The target was an XRE family transcriptional regulator from Conexibacter.

Target sequence: MAEPLHRERRALAIAVRELRARRALKQEEVGEAAGLGRNYLTTLESGRTNPSFDALVRIASGLGVPLSELTRIYEERLDD

Starting minibinder: SLRRRRDELIAIGYALLRPVRLADEGRLSMAEIQAVIDRLTRLIEDNKAAAGEENPEAAKEPPETVRSISGALRNFREMRGWFRRQLAALA

Here is the predicted structure of the unmutated complex.
């Protein structure tokens, strides 16, 4: 029923989508810039995958933000 | 036990976000940085032992996660070095 890390996956998906929208980037652009592939963010933003820490670092770089900024939004969404 | 290790690695990825943020903002103490280093070191050692027990055909998934943890460990060691230099400069 409750999947492990469900809240975390949801919060991350929201944080990534919000930052990508603020920077007017397509999912494919961020995935390619991060070196994770063009479809990676589609899966991530659906809340159905758990990225490795390395993937999280790469995603922040692909979004053009420090990992700390991504984390701040992530933490805010965990509290929702 | 290998499934348990994968779950641990995933959970560690999320758990590292807050310490990384606090370290980046200069809000993590040297003791807290050292604790993260110790935890990541043990995790790498445990995963190397588990990988050695598994055949090379299963290594495609574990190497990525081990590489990710090793990268985090390098980053935290660099942060520790930076903090040590700041403290030495104040003394």
């Amino acid at each position: 029923m409750a999947e492990p890390l469900h809240r975390e996956r949801r919060a991350l998906a929201i944080a990534v989508r919000e930052l990508r929208a603020r920077r007017a980037l397509k999912q494919e652009e961020v995935g390619e810039a991060a070196g994770l592939g063009r479809n990676y963010l589609t899966t991530l933003e659906s809340g159905r995958t758990n990225p490795s820490f390395d993937a999280l670092v790469r995603i922040a770089s692909g979004l053009g933000v420090p990992l700390s900024e991504l984390t701040r939004i992530y933490e805010e969404r965990l509290d929702d | 036990s290998l499934r348990r290790r994968r779950d641990e690695l995933i959970a560690i990825g999320y758990a590292l976000l807050r310490p990384v943020r606090l370290a980046d903002e200069g809000r993590l103490s040297m003791a807290e940085i050292q604790a993260v280093i110790d935890r990541l070191t043990r995790l790498i050692e445990d995963n190397k032992a588990a990988a050695g027990e598994e055949n090379p055909e299963a290594a495609k998934e574990p190497p990525e996660t081990v590489r990710s943890i090793s990268g985090a460990l390098r980053n935290f060691r660099e942060m520790r070095g930076w903090f040590r230099r700041q403290l030495a400069a104040l003394a």

Every structure and outcome described here came from computational prediction, not from laboratory measurement.

## Variant 1: R18P

The predicted change in binding for R18P was a decrease. In the binder's first helix, Arg18 had rested against target Glu75 and formed a salt bridge with it. The variant could not be placed reliably on the target. Proline has no charge and tends to disrupt helices, so either effect may have contributed.

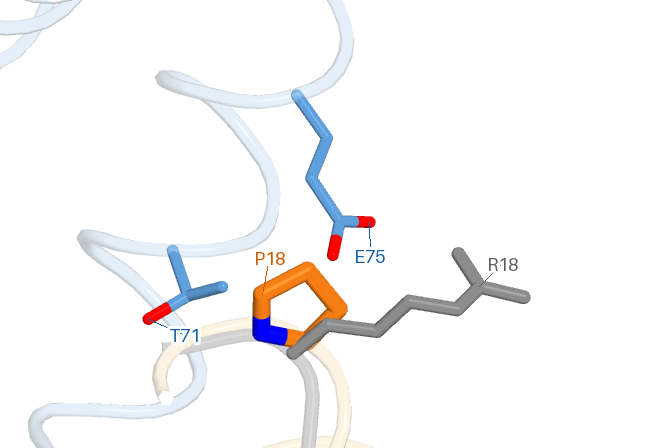
R18P near target Thr71 and Glu75, with the old side chain in gray, the new one in orange and target residues in blue. Each close-up shows one of several predicted models, with close polar atoms joined by dashes; some don't hold up in repeat predictions, and the text doesn't count them.

## Variant 2: Y14K/E25Y

Under Y14K/E25Y, interaction with the target was predicted to be disfavoured. Binder Tyr14 had nestled among target Leu5, Glu8, Leu12, Asn50 and Tyr74, hydrogen bonding to Asn50, while binder Glu25 had a salt bridge to target Arg72. No dependable model of the new contacts emerged. Losing the ring's packing, the charge pair or both could explain the result.

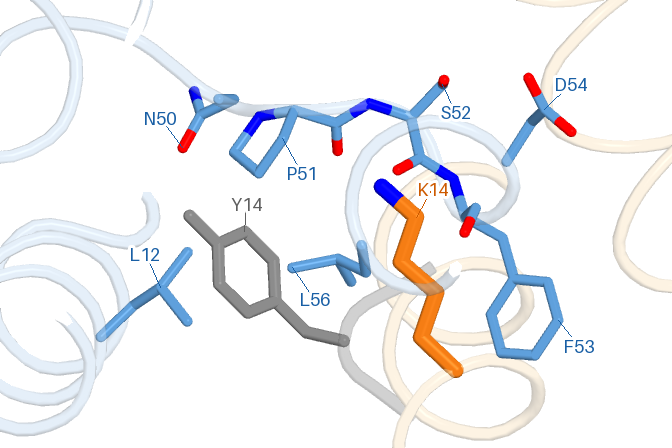
Y14K overlaid on the earlier design's pose, with target residues including Leu12, Asn50 and Phe53.

## Variant 3: E25L

Carrying E25L, the binder was expected to attach less firmly. Its placement was uncertain, but leucine cannot reproduce the salt bridge from binder Glu25 to target Arg72. Since this mutation came alone, it suggested that the negative charge was useful in the starting design.

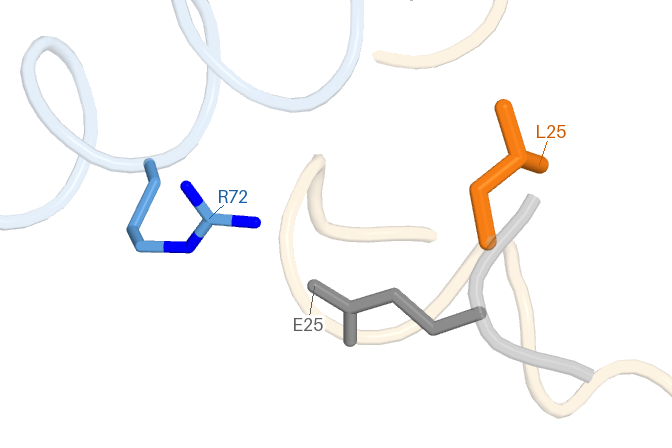
E25L beside target Arg72.

## Variant 4: R21Y

The R21Y variant's engagement with the target was predicted to fade. Binder Arg21 had stretched along target Ser68, Thr71 and Arg72 and formed a salt bridge with Glu75. The new complex was poorly defined, but a rigid, neutral ring probably could not replace a flexible chain with a positive tip.

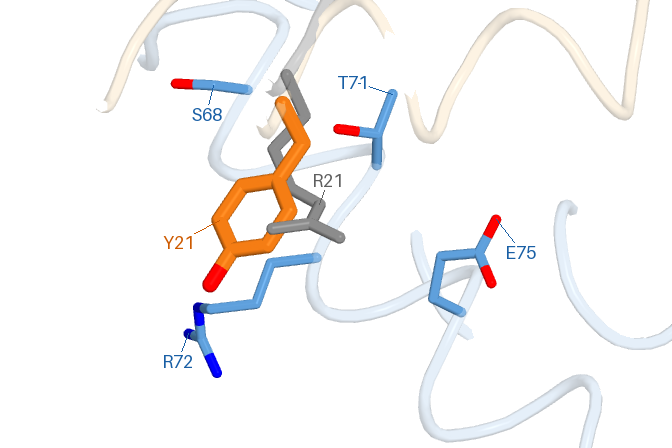
R21Y with target Ser68, Thr71, Arg72 and Glu75.

## Variant 5: L17Q/D24L

For L17Q/D24L, computed binding decreased. Binder Leu17 had occupied a largely hydrophobic patch of target Leu56, Leu67, Thr71 and Tyr74, and binder Asp24 had hydrogen bonded to target Ser68. The mutations made the first position polar and the second nonpolar, plausibly mismatching both. No convincing bound arrangement was found.

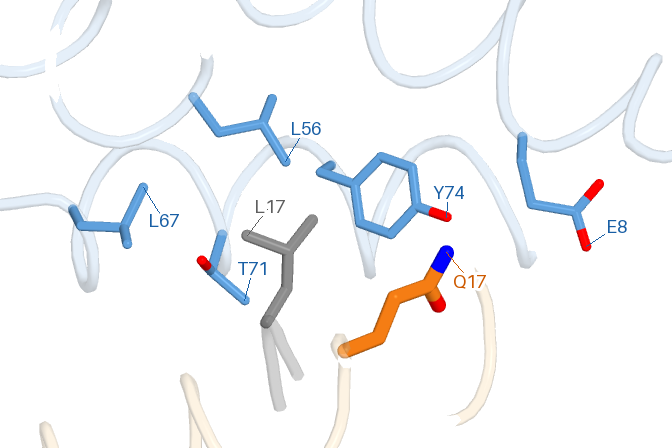
L17Q superimposed on the earlier pose, with target Glu8, Leu56, Leu67, Thr71 and Tyr74.

## Variant 6: Y14D/A72V

With Y14D/A72V, the modelled interaction was disfavoured, and the starting design remained the running best. The variant's position on the target was unresolved. Aspartate removed the ring of binder Tyr14 and might have been repelled by target Glu8. In the binder's third helix, Ala72 had touched target Phe53, where a branched valine might have fitted less easily.

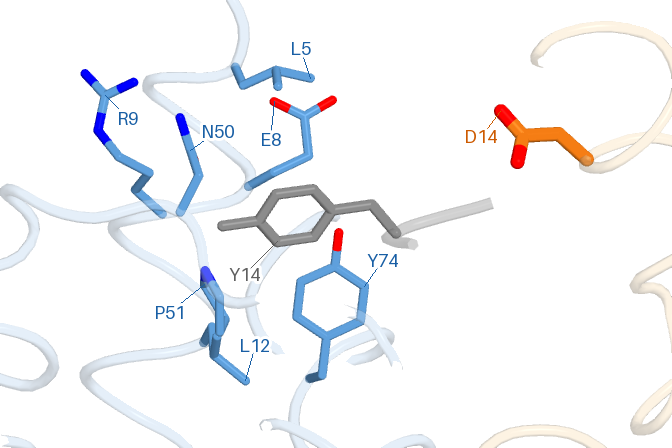
Y14D on the earlier pose, with target residues including Leu5, Glu8, Leu12, Asn50 and Tyr74.

## Variant 7: R39Y

Carrying R39Y, the binder was predicted to attach more firmly, and this variant became the running best. Position 39 lay in the binder's second helix, where neither arginine nor tyrosine kept up any contact with the target.

Elsewhere, binder Arg74 gained a salt bridge to target Asp54. Binder Ser68 came against target Ser52 and lost its hydrogen bond to the backbone of target Asp54, while binder Leu16 parted from target Phe53. The benefit therefore seemed indirect, although the contacts did not reveal how the mutation caused these shifts.

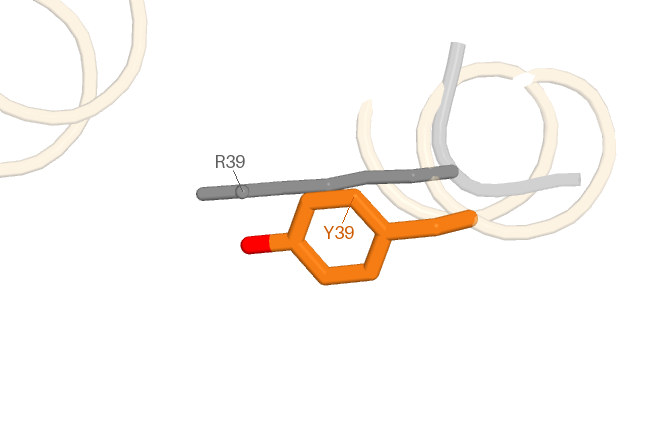
R39Y, with no target residue close enough to be drawn.

## Variant 8: E64N/N75I

The E64N/N75I variant's predicted engagement remained about steady, so neither mutation was kept. In the third helix, binder Glu64 had only grazed target Ser52, and asparagine made no lasting contact. Binder Asn75 had leaned on target Phe53, whereas isoleucine merely brushed target Val57. Meanwhile, binder Leu17 picked up contact with Phe53, perhaps offsetting that loss.

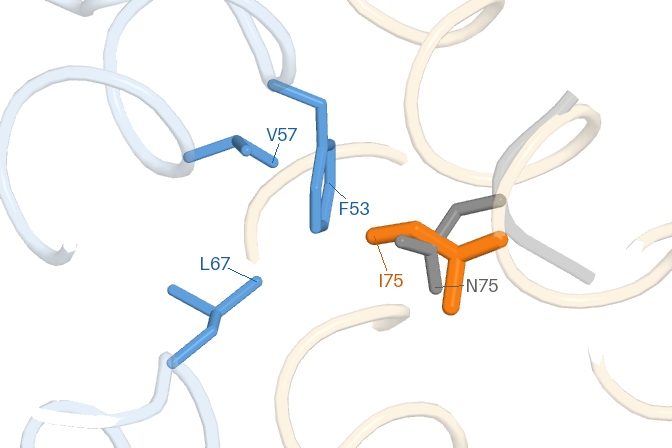
N75I with target Phe53, Val57 and Leu67.

## Variant 9: Y14T

The predicted change in binding for Y14T was a large decrease from the running best, R39Y. This variant isolated binder position 14 and gave no trustworthy complex. Threonine retains a hydroxyl, but was probably too short to reproduce tyrosine's hydrogen bond to target Asn50 or its packing against target Leu5, Glu8, Leu12 and Tyr74.

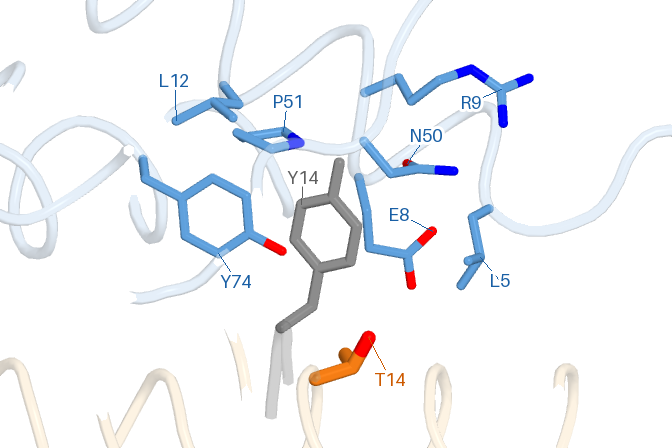
Y14T overlaid on the earlier pose, with target residues including Leu5, Glu8, Leu12, Asn50 and Tyr74.

## Variant 10: V36T/E57D

Under V36T/E57D, the computed interaction was strongly disfavoured. Neither binder Val36, in the second helix, nor binder Glu57, in a loop, had touched the target consistently, and the variant could not be positioned with confidence. The contacts offered no explanation, though an effect on the binder's own fold was possible.

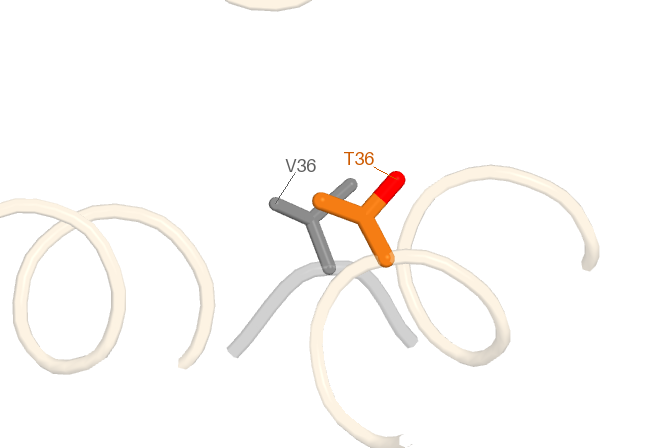
V36T, with no target residue near enough to show.

## Variant 11: L17D/R18Q

Carrying L17D/R18Q, the binder was expected to hold the target far less firmly. Binder Leu17 had sat against the hydrophobic patch around target Leu56 and Leu67, and binder Arg18 against target Glu75. The new contacts were uncertain. Burying aspartate in that patch would probably be costly, and glutamine also removed a positive charge beside an acidic residue.

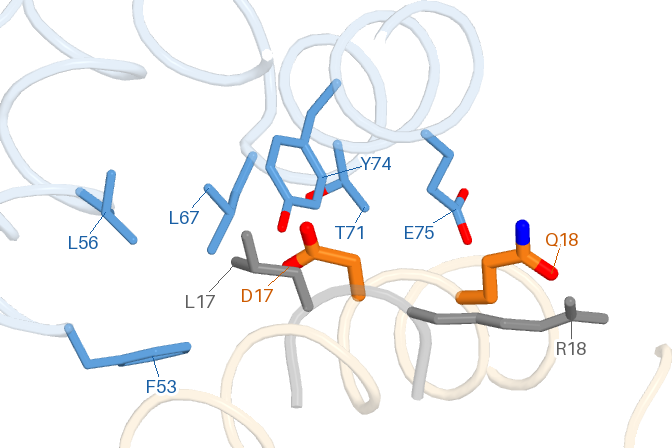
L17D/R18Q on the earlier pose, with target Phe53, Leu56, Leu67, Thr71, Tyr74 and Glu75.

## Variant 12: D7F/R21F

The D7F/R21F variant's modelled engagement faded sharply, leaving no clear binding geometry. Binder Asp7 had only skimmed target Leu5, whereas binder Arg21 had supplied both packing and a salt bridge to target Glu75. As with R21Y, an aromatic ring seemed a poor substitute for arginine, though D7F could also have contributed.

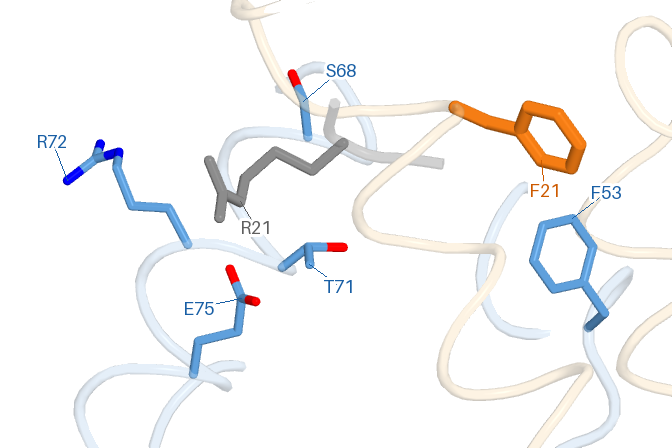
R21F superimposed on the earlier pose, with target Phe53, Ser68, Thr71, Arg72 and Glu75.

## Variant 13: Y14S

For Y14S, predicted binding decreased greatly. No reliable arrangement showed what became of the space that binder Tyr14 had filled beside target Asn50 and Tyr74. Together with Y14T, the result suggested that a hydroxyl was not enough without the reach and broad surface of the ring.

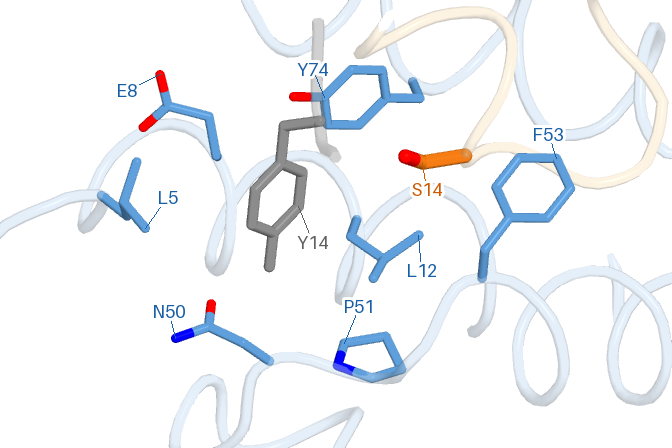
Y14S on the earlier pose, with target residues including Leu5, Glu8, Leu12, Asn50 and Tyr74.

## Variant 14: R18F/E64H

Under R18F/E64H, interaction was predicted to be heavily disfavoured. Binder Arg18 had lain against target Glu75, binder Glu64 had scarcely reached target Ser52, and their replacements could not be located with any certainty. Because position 64 had changed with little net effect in E64N/N75I, losing arginine was the likelier cause, although it was not isolated.

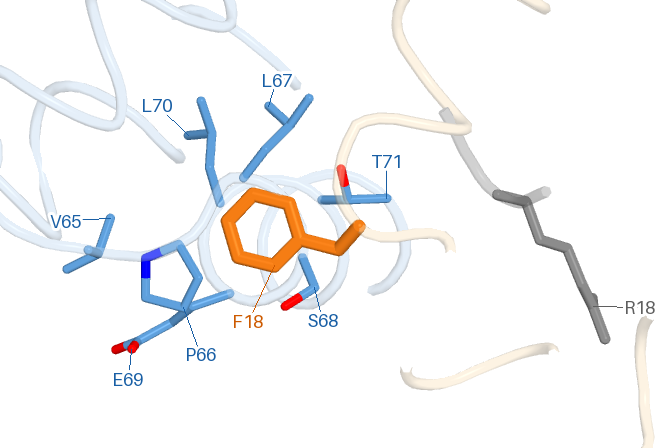
R18F overlaid on the earlier pose, with the target stretch from Val65 to Thr71.

## Variant 15: L17E/D24M

Carrying L17E/D24M, the binder was predicted to attach far less firmly, and R39Y remained the running best. The variant yielded no credible complex. Glutamate is longer than aspartate, but would still bring a charge to the hydrophobic patch that binder Leu17 had covered. Methionine probably also forfeited the hydrogen bond from binder Asp24 to target Ser68.

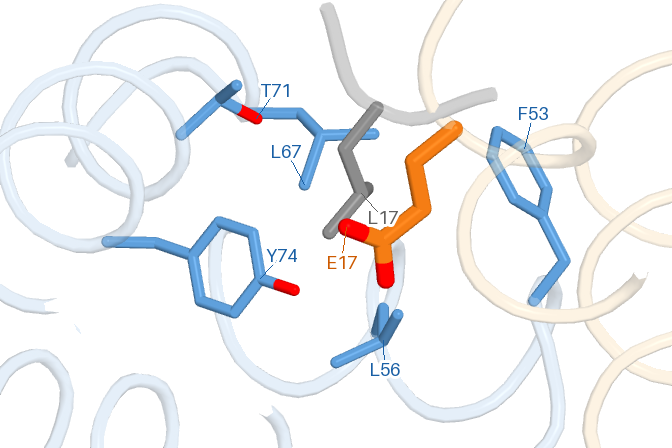
L17E on the earlier pose, with target Phe53, Leu56, Leu67, Thr71 and Tyr74.

## Variant 16: R67A/S68A

The R67A/S68A variant's predicted engagement intensified greatly, and both mutations joined R39Y in the running best. In the third helix, binder Arg67 had made no sustained target contact, while binder Ser68 had touched target Ser52 and hydrogen bonded to the backbone of target Phe53. Neither alanine maintained a contact.

Elsewhere, binder Asp24 gained a hydrogen bond to the backbone of target Ser68, binder Glu25 settled against that same serine, and binder Glu78 met target Phe53. Binder Tyr14 lost target Leu5 and Leu12, and binder Ala72 lost target Phe53. Small, helix-favouring alanines may have let the binder seat itself differently, but neither mutation could be credited alone.

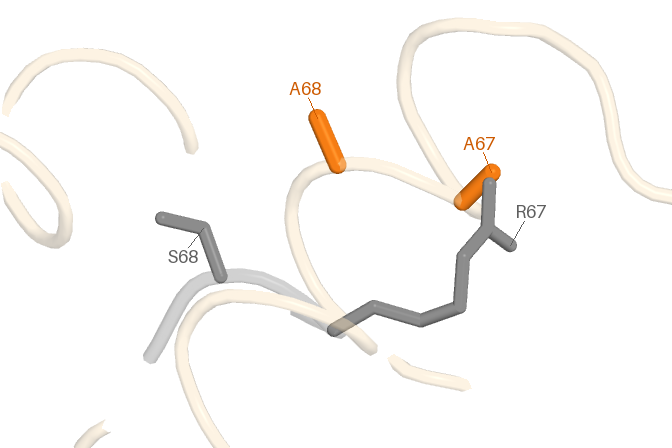
R67A/S68A with the old binder laid onto the new pose and no target residue close enough to be drawn.

## The best design and its lessons

The best design overall was R39Y/R67A/S68A, whose confidently modelled interface was predicted to be far better than that of the starting design.

Final sequence: SLRRRRDELIAIGYALLRPVRLADEGRLSMAEIQAVIDYLTRLIEDNKAAAGEENPEAAKEPPETVAAISGALRNFREMRGWFRRQLAALA

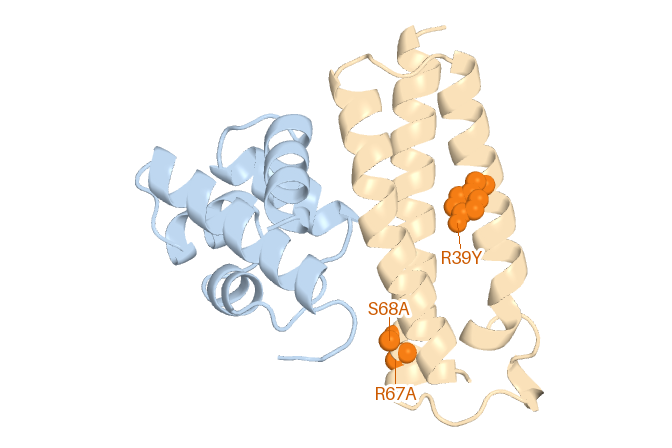
The whole final complex, with the target in pale blue, the binder in pale orange and the side chains changed by R39Y/R67A/S68A as orange spheres.

The predictions favoured preserving the chemistry of the binder's first helix. Position 14 called for a large ring with a hydrogen-bonding tip, as tyrosine offered to target Glu8, Asn50 and Tyr74. Position 17 appeared to need a hydrophobic side chain against target Leu56, Thr71 and Tyr74, and position 24 a hydrogen-bond partner for target Ser68, although neither was mutated alone. Arginines at 18 and 21 complemented target Glu75. Glutamate was preferred to leucine at 25, though its salt bridge to target Arg72 was absent from the final model.

In that model, binder Asp7 and Ile10 also met target Pro4 and Leu5, respectively, while binder Val20, Asn75, Glu78, Met79 and Trp82 gathered around target Phe53. None of these positions was varied alone, so their preferences remained open.

The predictions argued against small or charged residues at binder position 14, polar or acidic ones at 17, proline or phenylalanine at 18, and aromatic rings at 21. Even mild mutations away from the target, as in V36T/E57D, could be costly. What they favoured was an intact first helix, supported by tyrosine at 39 and the alanine pair at 67 and 68.